# Editing a minibinder against the tellurite resistance protein TerB

A leucine on a helix of TerB, a tellurite resistance protein from Flavobacteriaceae, lay at the heart of this site, surrounded by aromatic and aliphatic side chains of an 87-residue minibinder.

Target: MNTETHKILQFYQNLGKLFYAMSAIDNIVREEECKSVEELVKRHWLKLDFLDDNTKLEAEAAILETFKWLCRDKEYNAEDCYTSFVGFKRANPTFFTNEINSLILKTVGQISASFSGQNKSELILLAKLNIELKNV

Starting binder: MSEEERKKIKELIKEYLIEVYRFAVKYNKEFFSGGERFSKEEIMEIVVEIAEELIEKLKAQGKVSESTSISDFFTDDEILEILKKVN

Here is the predicted structure of the unmutated complex.
């Protein structure tokens, strides 16, 4: 696997970390919540017109395998996963086009809105993400 | 810290306050089917908390002293006045 292909894989793996961070910020992620997140990822990340079909399937798999692994282990906290995502984004800014950033915010916002029992931690994380994606 | 550096940091914090507030108000109005979930007071607390996190990053970079807080740049009244102008 060459360096560019490895970075593309890391990009999708870090999306999985971000989606876990939002899901787990307040509570342990329940199985039904995991399935809701999986459906959102399939809805948004399989329909990217600028990717061929094989790349779309690899992206979905990388995002979902990372997310599912984090849900099963339950030993990784949301803040560490968010920090890892931010570290990747700052080291690899060319992945984060305006179109990708909008899709990330849409996906994460829908994850947050789909959970009952909303509190300030979710809004804080969304606001921080919005600022991070707008600026470096 | 030079006065010029202080002015740049104050403007950075102001931009953060405005951007966080704008986002939080919009999200609170648009994303919940049961109506708004957060009071104005809770949104203000979130805005200040995120601004303090920016200040913590500036401390780690050596750009401000370890005792710095948002009150070194803005009074509560100044924050309220800034946020009143955000639509």
């Amino acid at each position: 696997m060459n360096t560019e292909t490895h970075k593309i894989l890391q990009f999708y793996q870090n999306l999985g970390k971000l989606f876990y961070a939002m899901s787990a910020i307040d509570n342990i992620v329940r199985e039904e919540e995991c399935k809701s997140v999986e459906e959102l990822v399939k809805r948004h990340w399989l329909k990217l017109d600028f990717l061929d079909d094989n790349t779309k399937l690899e992206a979905e798999a990388a995002i979902l395998e990372t997310f599912k692994w984090l849900c099963r282990d339950k030993e990784y906290n949301a803040e560490d996963c968010y920090t890892s995502f931010v570290g990747f984004k700052r080291a690899n800014p060319t992945f984060f086009t305006n179109e990708i950033n909008s899709l990330i915010l849409k996906t994460v916002g829908q994850i947050s809105a789909s959970f009952s029992g909303q509190n300030k931690s979710e809004l804080i994380l969304l606001a921080k993400l919005n600022i991070e994606l707008k600026n470096v | 810290m030079s006065e010029e550096e202080r002015k740049k940091i104050k403007e950075l914090i102001k931009e953060y306050l405005i951007e966080v507030y704008r986002f939080a108000v919009k999200y609170n109005k648009e994303f919940f089917s049961g109506g708004e979930r957060f009071s104005k007071e809770e949104i203000m607390e979130i805005v200040v908390e995120i601004a303090e996190e920016l200040i913590e990053k500036l401390k780690a970079q050596g750009k401000v002293s370890e005792s710095t807080s948002i009150s070194d740049f803005f009074t509560d009244d100044e924050i309220l006045e800034i946020l009143k102008k955000v639509n």

That leucine was Leu123, part of a hydrophobic strip with Ile124, Leu126, Ala127 and Ile131, bordered by lysines. Below, residues numbered 82 and above belong to the target, and lower numbers to the binder. Each trial edited the incumbent, the best design so far. All structures were predicted, and every binding verdict was computed from their interfaces, not measured.

## Trial 1: glutamate 19 to tyrosine, phenylalanine 23 to leucine, phenylalanine 32 to tryptophan

The model suggested that these edits lowered affinity. On the binder's first helix, Glu19 had formed a salt bridge with the target's Lys134, and Phe23 had rested on Leu126, Ala127 and Asn130. Phe32, in a loop, had no stable partner. The variant could not be placed reliably, leaving the cause open and the incumbent unchanged.

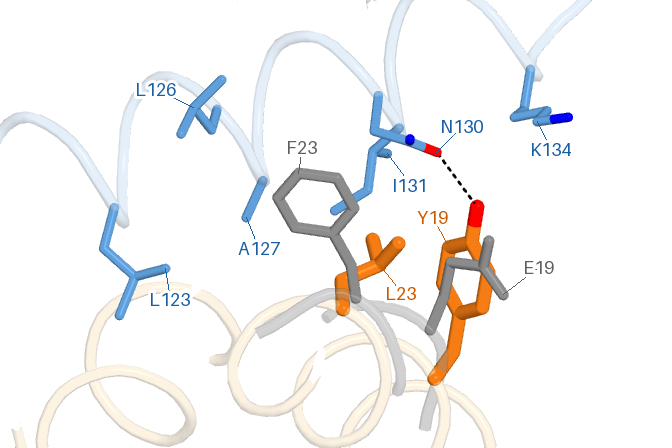
Phenylalanine 23 to leucine and glutamate 19 to tyrosine near Leu126, Asn130 and Lys134, with old side chains gray, new ones orange and target residues blue. These views use one predicted model apiece and draw its polar contacts as dashes; the text counts only contacts that most of the models share.

## Trial 2: tyrosine 27 to tryptophan, arginine 37 to proline, isoleucine 46 to valine

Predicted binding stayed put, and the edits were dropped. Tyr27, on the first helix, had hydrogen-bonded to Ser112 and touched Leu123 and Leu126. Tryptophan lacked that bond and lay against Leu105, Gly109 and Leu126. Pro37 preserved the loop's contact with Gln118, and Val46, on the second helix, still met Lys120, Leu123 and Ile124.

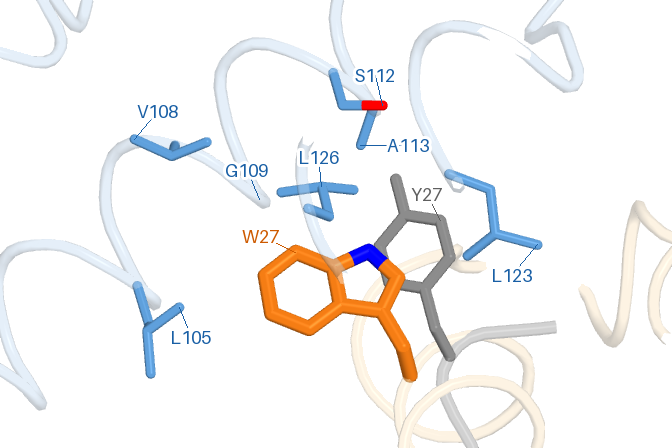
Tyrosine 27 to tryptophan, with Leu105, Gly109, Ser112 and Leu126.

## Trial 3: glutamate 19 to tryptophan, glutamate 42 to glycine, glutamate 49 to isoleucine

Against TerB, this combination was computed to be unfavorable, and it was discarded. Glu42 had leaned on Lys120, while Glu49 had grazed Ile124. No dependable pose emerged. Removing acids facing a lysine-rich surface may have hurt, as may putting glycine in a helix.

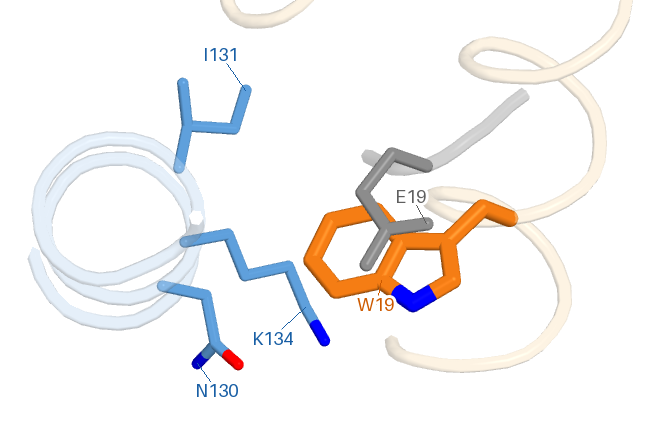
Glutamate 19 to tryptophan, with Asn130, Ile131 and Lys134.

## Trial 4: glutamate 19 to leucine, phenylalanine 32 to asparagine, glutamate 42 to lysine

What these edits did to predicted binding was weaken it, so the incumbent stayed. The pose was again uncertain. Leucine could not pair with Lys134, and Lys42 might have repelled Lys120, but neither change was tested alone.

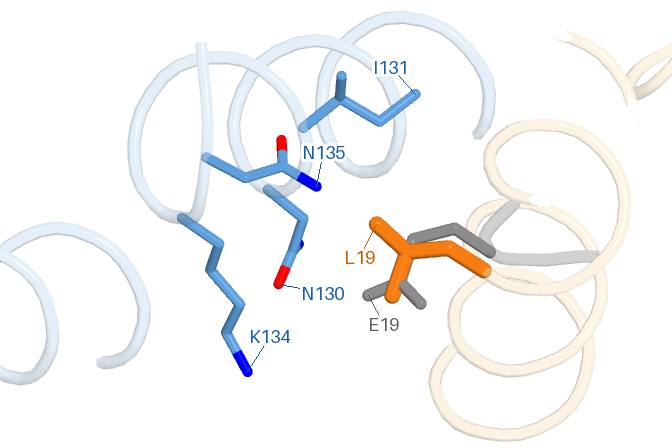
Glutamate 19 to leucine, with Asn130, Ile131 and Lys134.

## Trial 5: glutamine 61 to lysine

The mutant was expected to bind about as avidly as the incumbent and was not kept. Neither side chain at this second-helix position held a lasting contact with TerB, leaving the new charge without a partner.

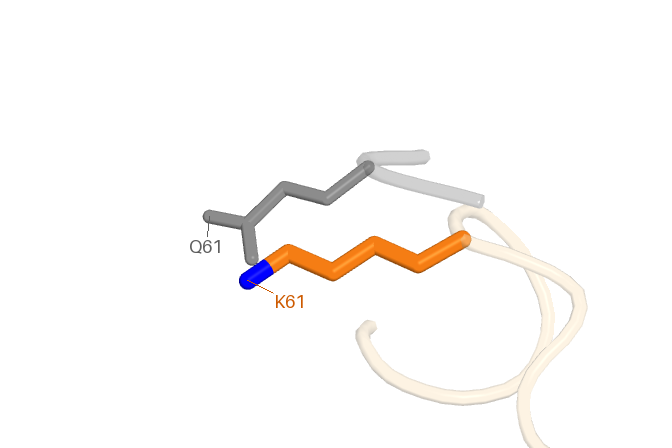
Glutamine 61 to lysine, with no target residue close enough to draw.

## Trial 6: leucine 12 to isoleucine

With this edit, binding was likely to be comparable, and Leu12 remained. Neither isomer engaged the target from this spot on the first helix.

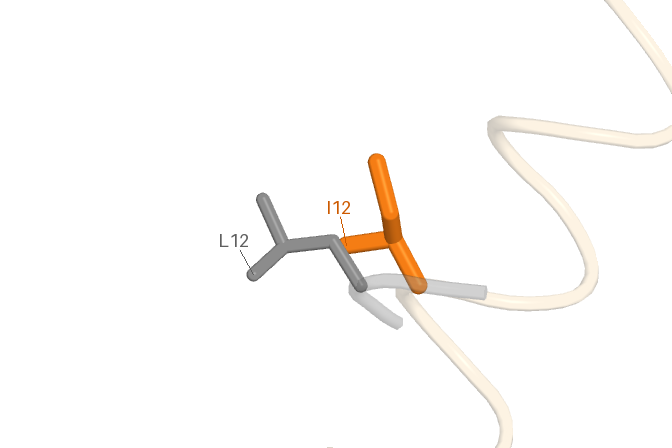
Leucine 12 to isoleucine, with no target residue in range.

## Trial 7: tyrosine 27 to glutamine, glutamate 42 to asparagine, isoleucine 46 to valine

The model suggested that these edits left affinity about where it was, and none was adopted. Gln27 lost the bond to Ser112 and only brushed Gly109, Leu123 and Leu126. Asn42 left Lys120 and skimmed Gln118, while Val46 retained isoleucine's partners. The thinner contacts did not explain the level result.

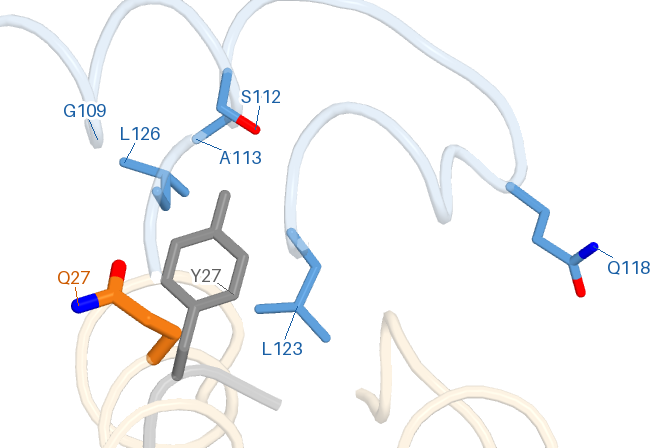
Tyrosine 27 to glutamine, with Gly109, Ser112, Leu123 and Leu126.

## Trial 8: phenylalanine 23 to glutamate, phenylalanine 32 to tyrosine, arginine 37 to lysine

Predicted binding went down, and the incumbent stood. The model found no convincing placement. The loop edits were chemically mild, so the likelier culprit was Glu23, a charge replacing a ring that had covered Leu126 and Ala127.

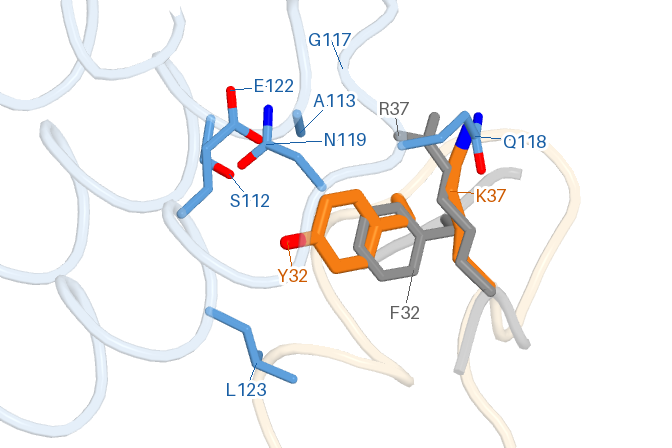
Arginine 37 to lysine and phenylalanine 32 to tyrosine, with Ala113, Gln118 and Asn119.

## Trial 9: glutamate 19 to valine, alanine 24 to valine, isoleucine 50 to histidine

Against TerB, this set was computed to be strongly unfavorable, and it was rejected. Ala24 had sat against Leu123, and Ile50 against Ile124. A bulkier valine and a polar ring may have fitted that strip badly, and Lys134 lost its acidic partner. Without a trustworthy pose, these remained guesses.

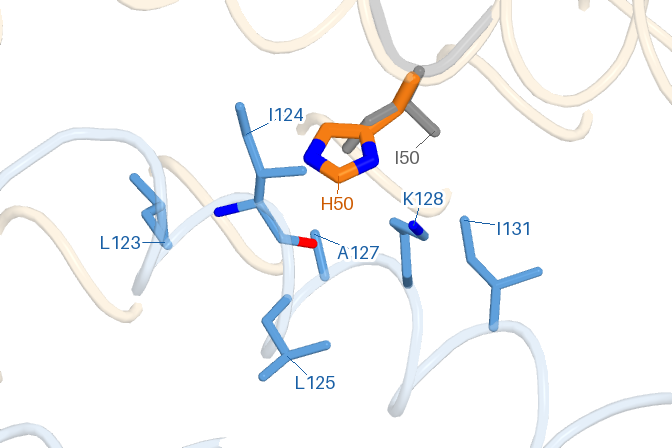
Isoleucine 50 to histidine near Ile124, Ala127 and Lys128, with the variant laid onto the earlier design's pose.

## Trial 10: isoleucine 46 to valine

What this edit did to predicted binding was strengthen it greatly, producing a new incumbent. Valine, shorter by one carbon, still touched Lys120, Leu123 and Ile124. Elsewhere, Glu19 gained a hydrogen bond to Asn130, and the binder's Phe31 moved from Ala113 to Lys106.

The smaller side chain may have let the helices settle better against TerB. Valine had also appeared in trials 2 and 7, where its companion edits, which both times removed Tyr27, presumably cancelled the benefit.

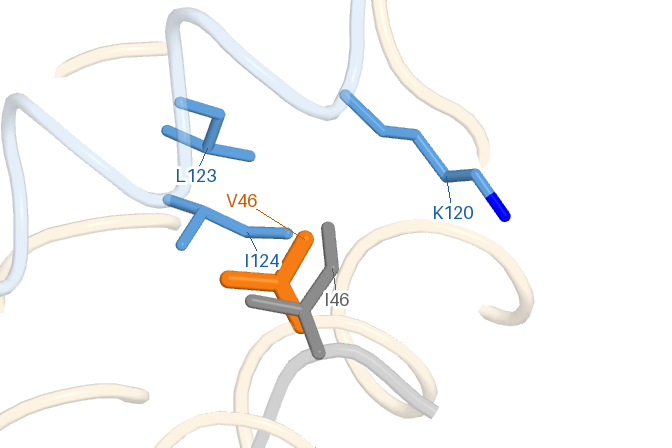
Isoleucine 46 to valine, with Lys120, Leu123 and Ile124.

## Trial 11: isoleucine 50 to alanine, lysine 63 to arginine, leucine 80 to arginine

This mutant was expected to bind more avidly than the incumbent, and all its edits were carried forward. Ile50 had pressed on Ile124 and Lys128, whereas alanine scarcely reached Ile124. Positions 63, in a loop, and 80, on the third helix, stayed off the interface.

The first helix gained contacts: Glu19 with Ile131, Val20 with Ala127 and Phe23 with Leu123. Glu19 lost its bond to Asn130 and its packing on Lys134. Less bulk at position 50 might have allowed this resettling, though no variant isolated it.

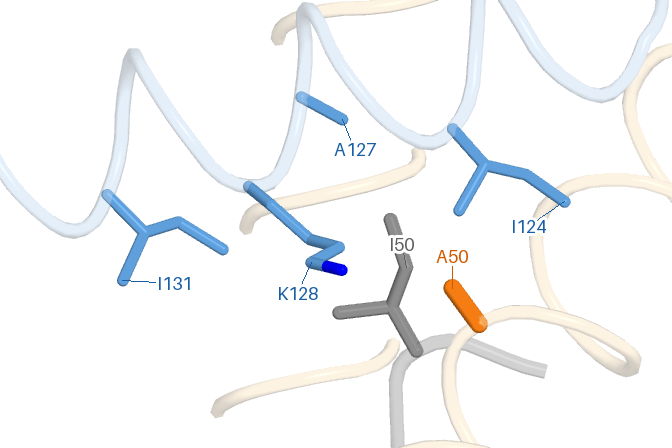
Isoleucine 50 to alanine, with Ile124, Ala127 and Lys128.

## Trial 12: phenylalanine 23 to valine, tyrosine 27 to histidine, glutamate 49 to serine

With these edits, binding was likely to be far poorer, so they were dropped. Val23 kept Leu126, Ala127 and Asn130 but fell short of Leu123. His27 bonded to Ser112, losing the hydrogen bonds that tyrosine now made to the backbone of Gly109 and Ala113. Ser49 hardly met Ile124, and Val46 lost that contact. Shrinking these side chains together probably left the hydrophobic strip poorly covered.

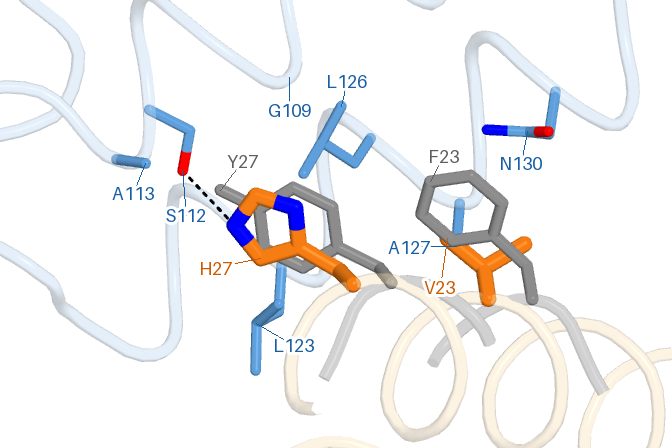
Tyrosine 27 to histidine and phenylalanine 23 to valine, with Gly109, Ser112, Leu123 and Leu126.

## Trial 13: glutamate 53 to tyrosine, glutamine 61 to lysine, valine 64 to isoleucine

The model suggested that these edits raised affinity, and the variant became the incumbent. Glu53, on the second helix, had formed a salt bridge with Lys128. Tyrosine instead lay against Tyr82, Lys128, Ile131 and Glu132, hydrogen-bonding to Tyr82 and Glu132. A ring tipped with a hydroxyl plausibly suited this partly greasy, partly polar patch.

Lys61, idle in trial 5, now touched Val136, while Ile64, in a loop, found no partner. The binder's Tyr16 shifted from Ile131 to Val136 and bonded to the backbone of Asn135.

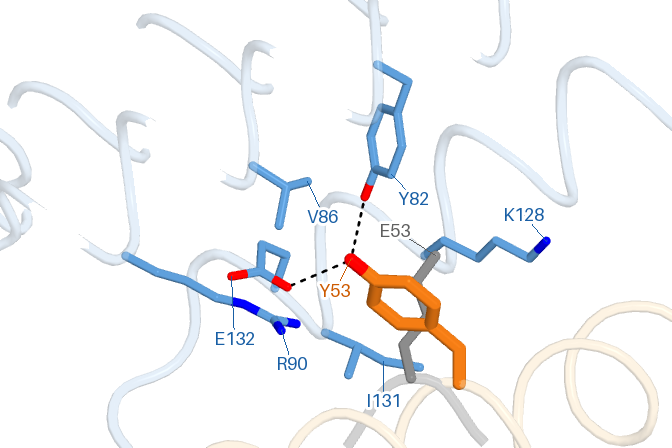
Glutamate 53 to tyrosine near Tyr82, Lys128, Ile131 and Glu132, with the old binder laid onto the new pose.

## Trial 14: leucine 12 to isoleucine

Predicted binding held steady, and the edit was not kept. Position 12 still lay off the interface. The binder's Phe38 lost its contact with Gln118 at no evident cost.

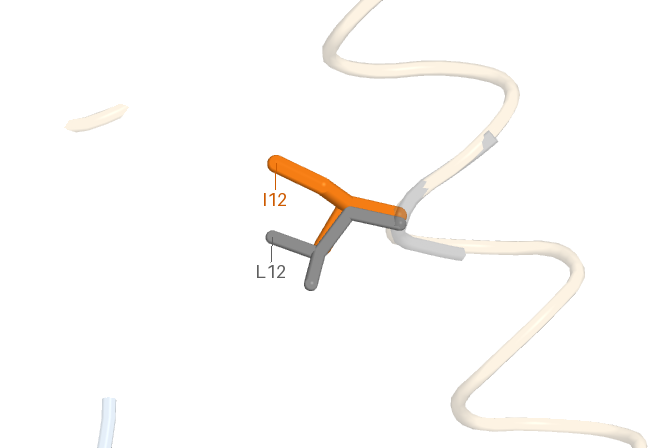
Leucine 12 to isoleucine, with no target residue near enough to show.

## Trial 15: tyrosine 53 to isoleucine

Against TerB, this edit was computed to be strongly unfavorable, and Tyr53 stayed. Isoleucine still touched Lys128 and Ile131 but lost all contact with Tyr82 and Glu132, hydrogen bonds included. New contacts from Ala50 to Ala127 and Lys128 did not compensate. Hydrophobicity alone was apparently insufficient, although reach and hydrogen bonding could not be separated.

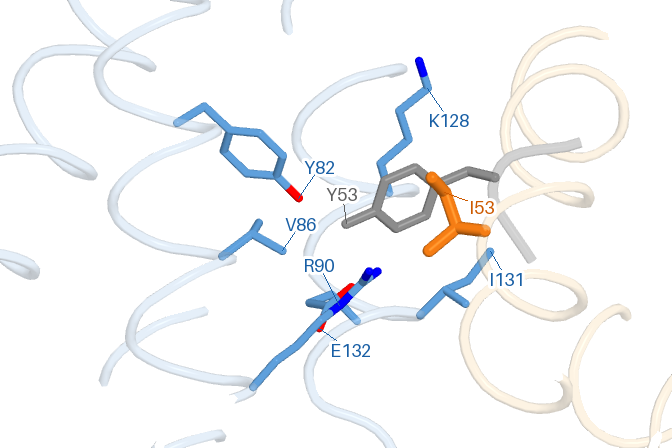
Tyrosine 53 to isoleucine, with Tyr82, Lys128, Ile131 and Glu132.

## Trial 16: glutamate 19 to aspartate

What this edit did to predicted binding was leave it much as it was, so Glu19 remained. The shorter acid gave up the salt bridge and only grazed Lys134. The bridge thus seemed dispensable here. Negative charge might still have mattered, but the earlier variants lacking it all carried other edits.

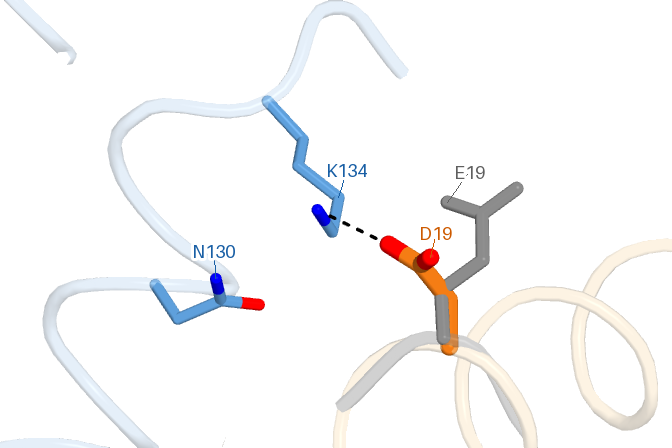
Glutamate 19 to aspartate, with Asn130 and Lys134.

## Trial 17: valine 20 to threonine, glutamate 36 to asparagine, glutamate 52 to lysine

This mutant was expected to bind much as the incumbent did and was not adopted. The more polar Thr20 loosened valine's packing on Ala127 and Ile131, while positions 36 and 52 had no steady partners. Tyr27 and Phe32 lost interactions with Ala113. A hydrogen bond from Arg37 to the Gln118 backbone and a salt bridge from Glu45 to Lys120 may have offset these losses.

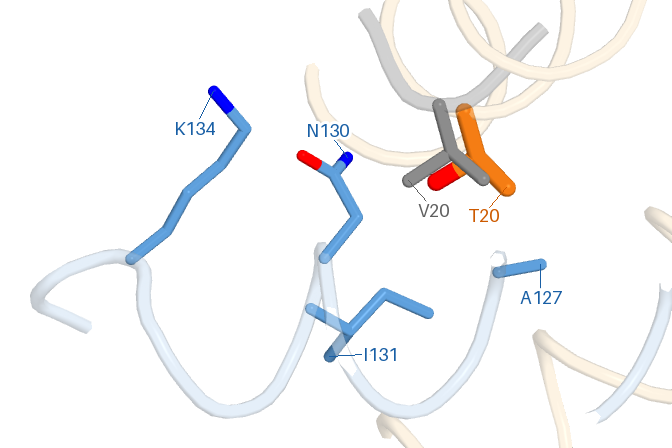
Valine 20 to threonine, with Ala127 and Ile131.

## The resulting design

The best design came from trial 13 and carried Val46, Ala50, Tyr53, Lys61, Arg63, Ile64 and Arg80. Its interface was modelled with confidence, and its predicted binding far exceeded the starting design's.

Final binder: MSEEERKKIKELIKEYLIEVYRFAVKYNKEFFSGGERFSKEEIMEVVVEAAEYLIEKLKAKGRISESTSISDFFTDDEIREILKKVN

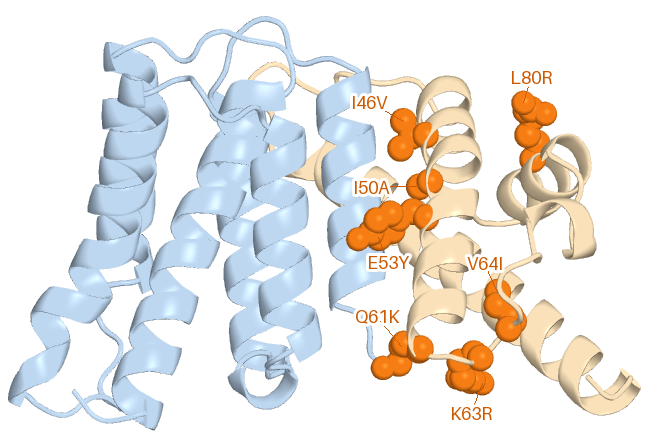
The final complex, with the target pale blue, the binder pale orange and side chains differing from the start as orange spheres.

## What TerB wants from a binder

The predictions favored modest hydrophobic side chains on the binder's second helix, opposite Leu123 and Ile124: valine at 46 and, less certainly, alanine at 50. At 53 they favored tyrosine, spanning Lys128 and Ile131 while bonding to Tyr82 and Glu132.

On the first helix, they supported keeping Phe23 over Leu126, Tyr27 beside Gly109 and Ser112, and an acid at 19 near Lys134, though this evidence came mostly from combined edits. Phe32 and Phe38 covered the region around Gln118, while Tyr16, Lys57 and Lys61 held the target's tail at Val136.

The clearest changes to avoid were isoleucine at 53 and a return to isoleucine at 46. Combinations that shrank or charged position 23, or removed the acid at 19, were also consistently predicted to bind less well.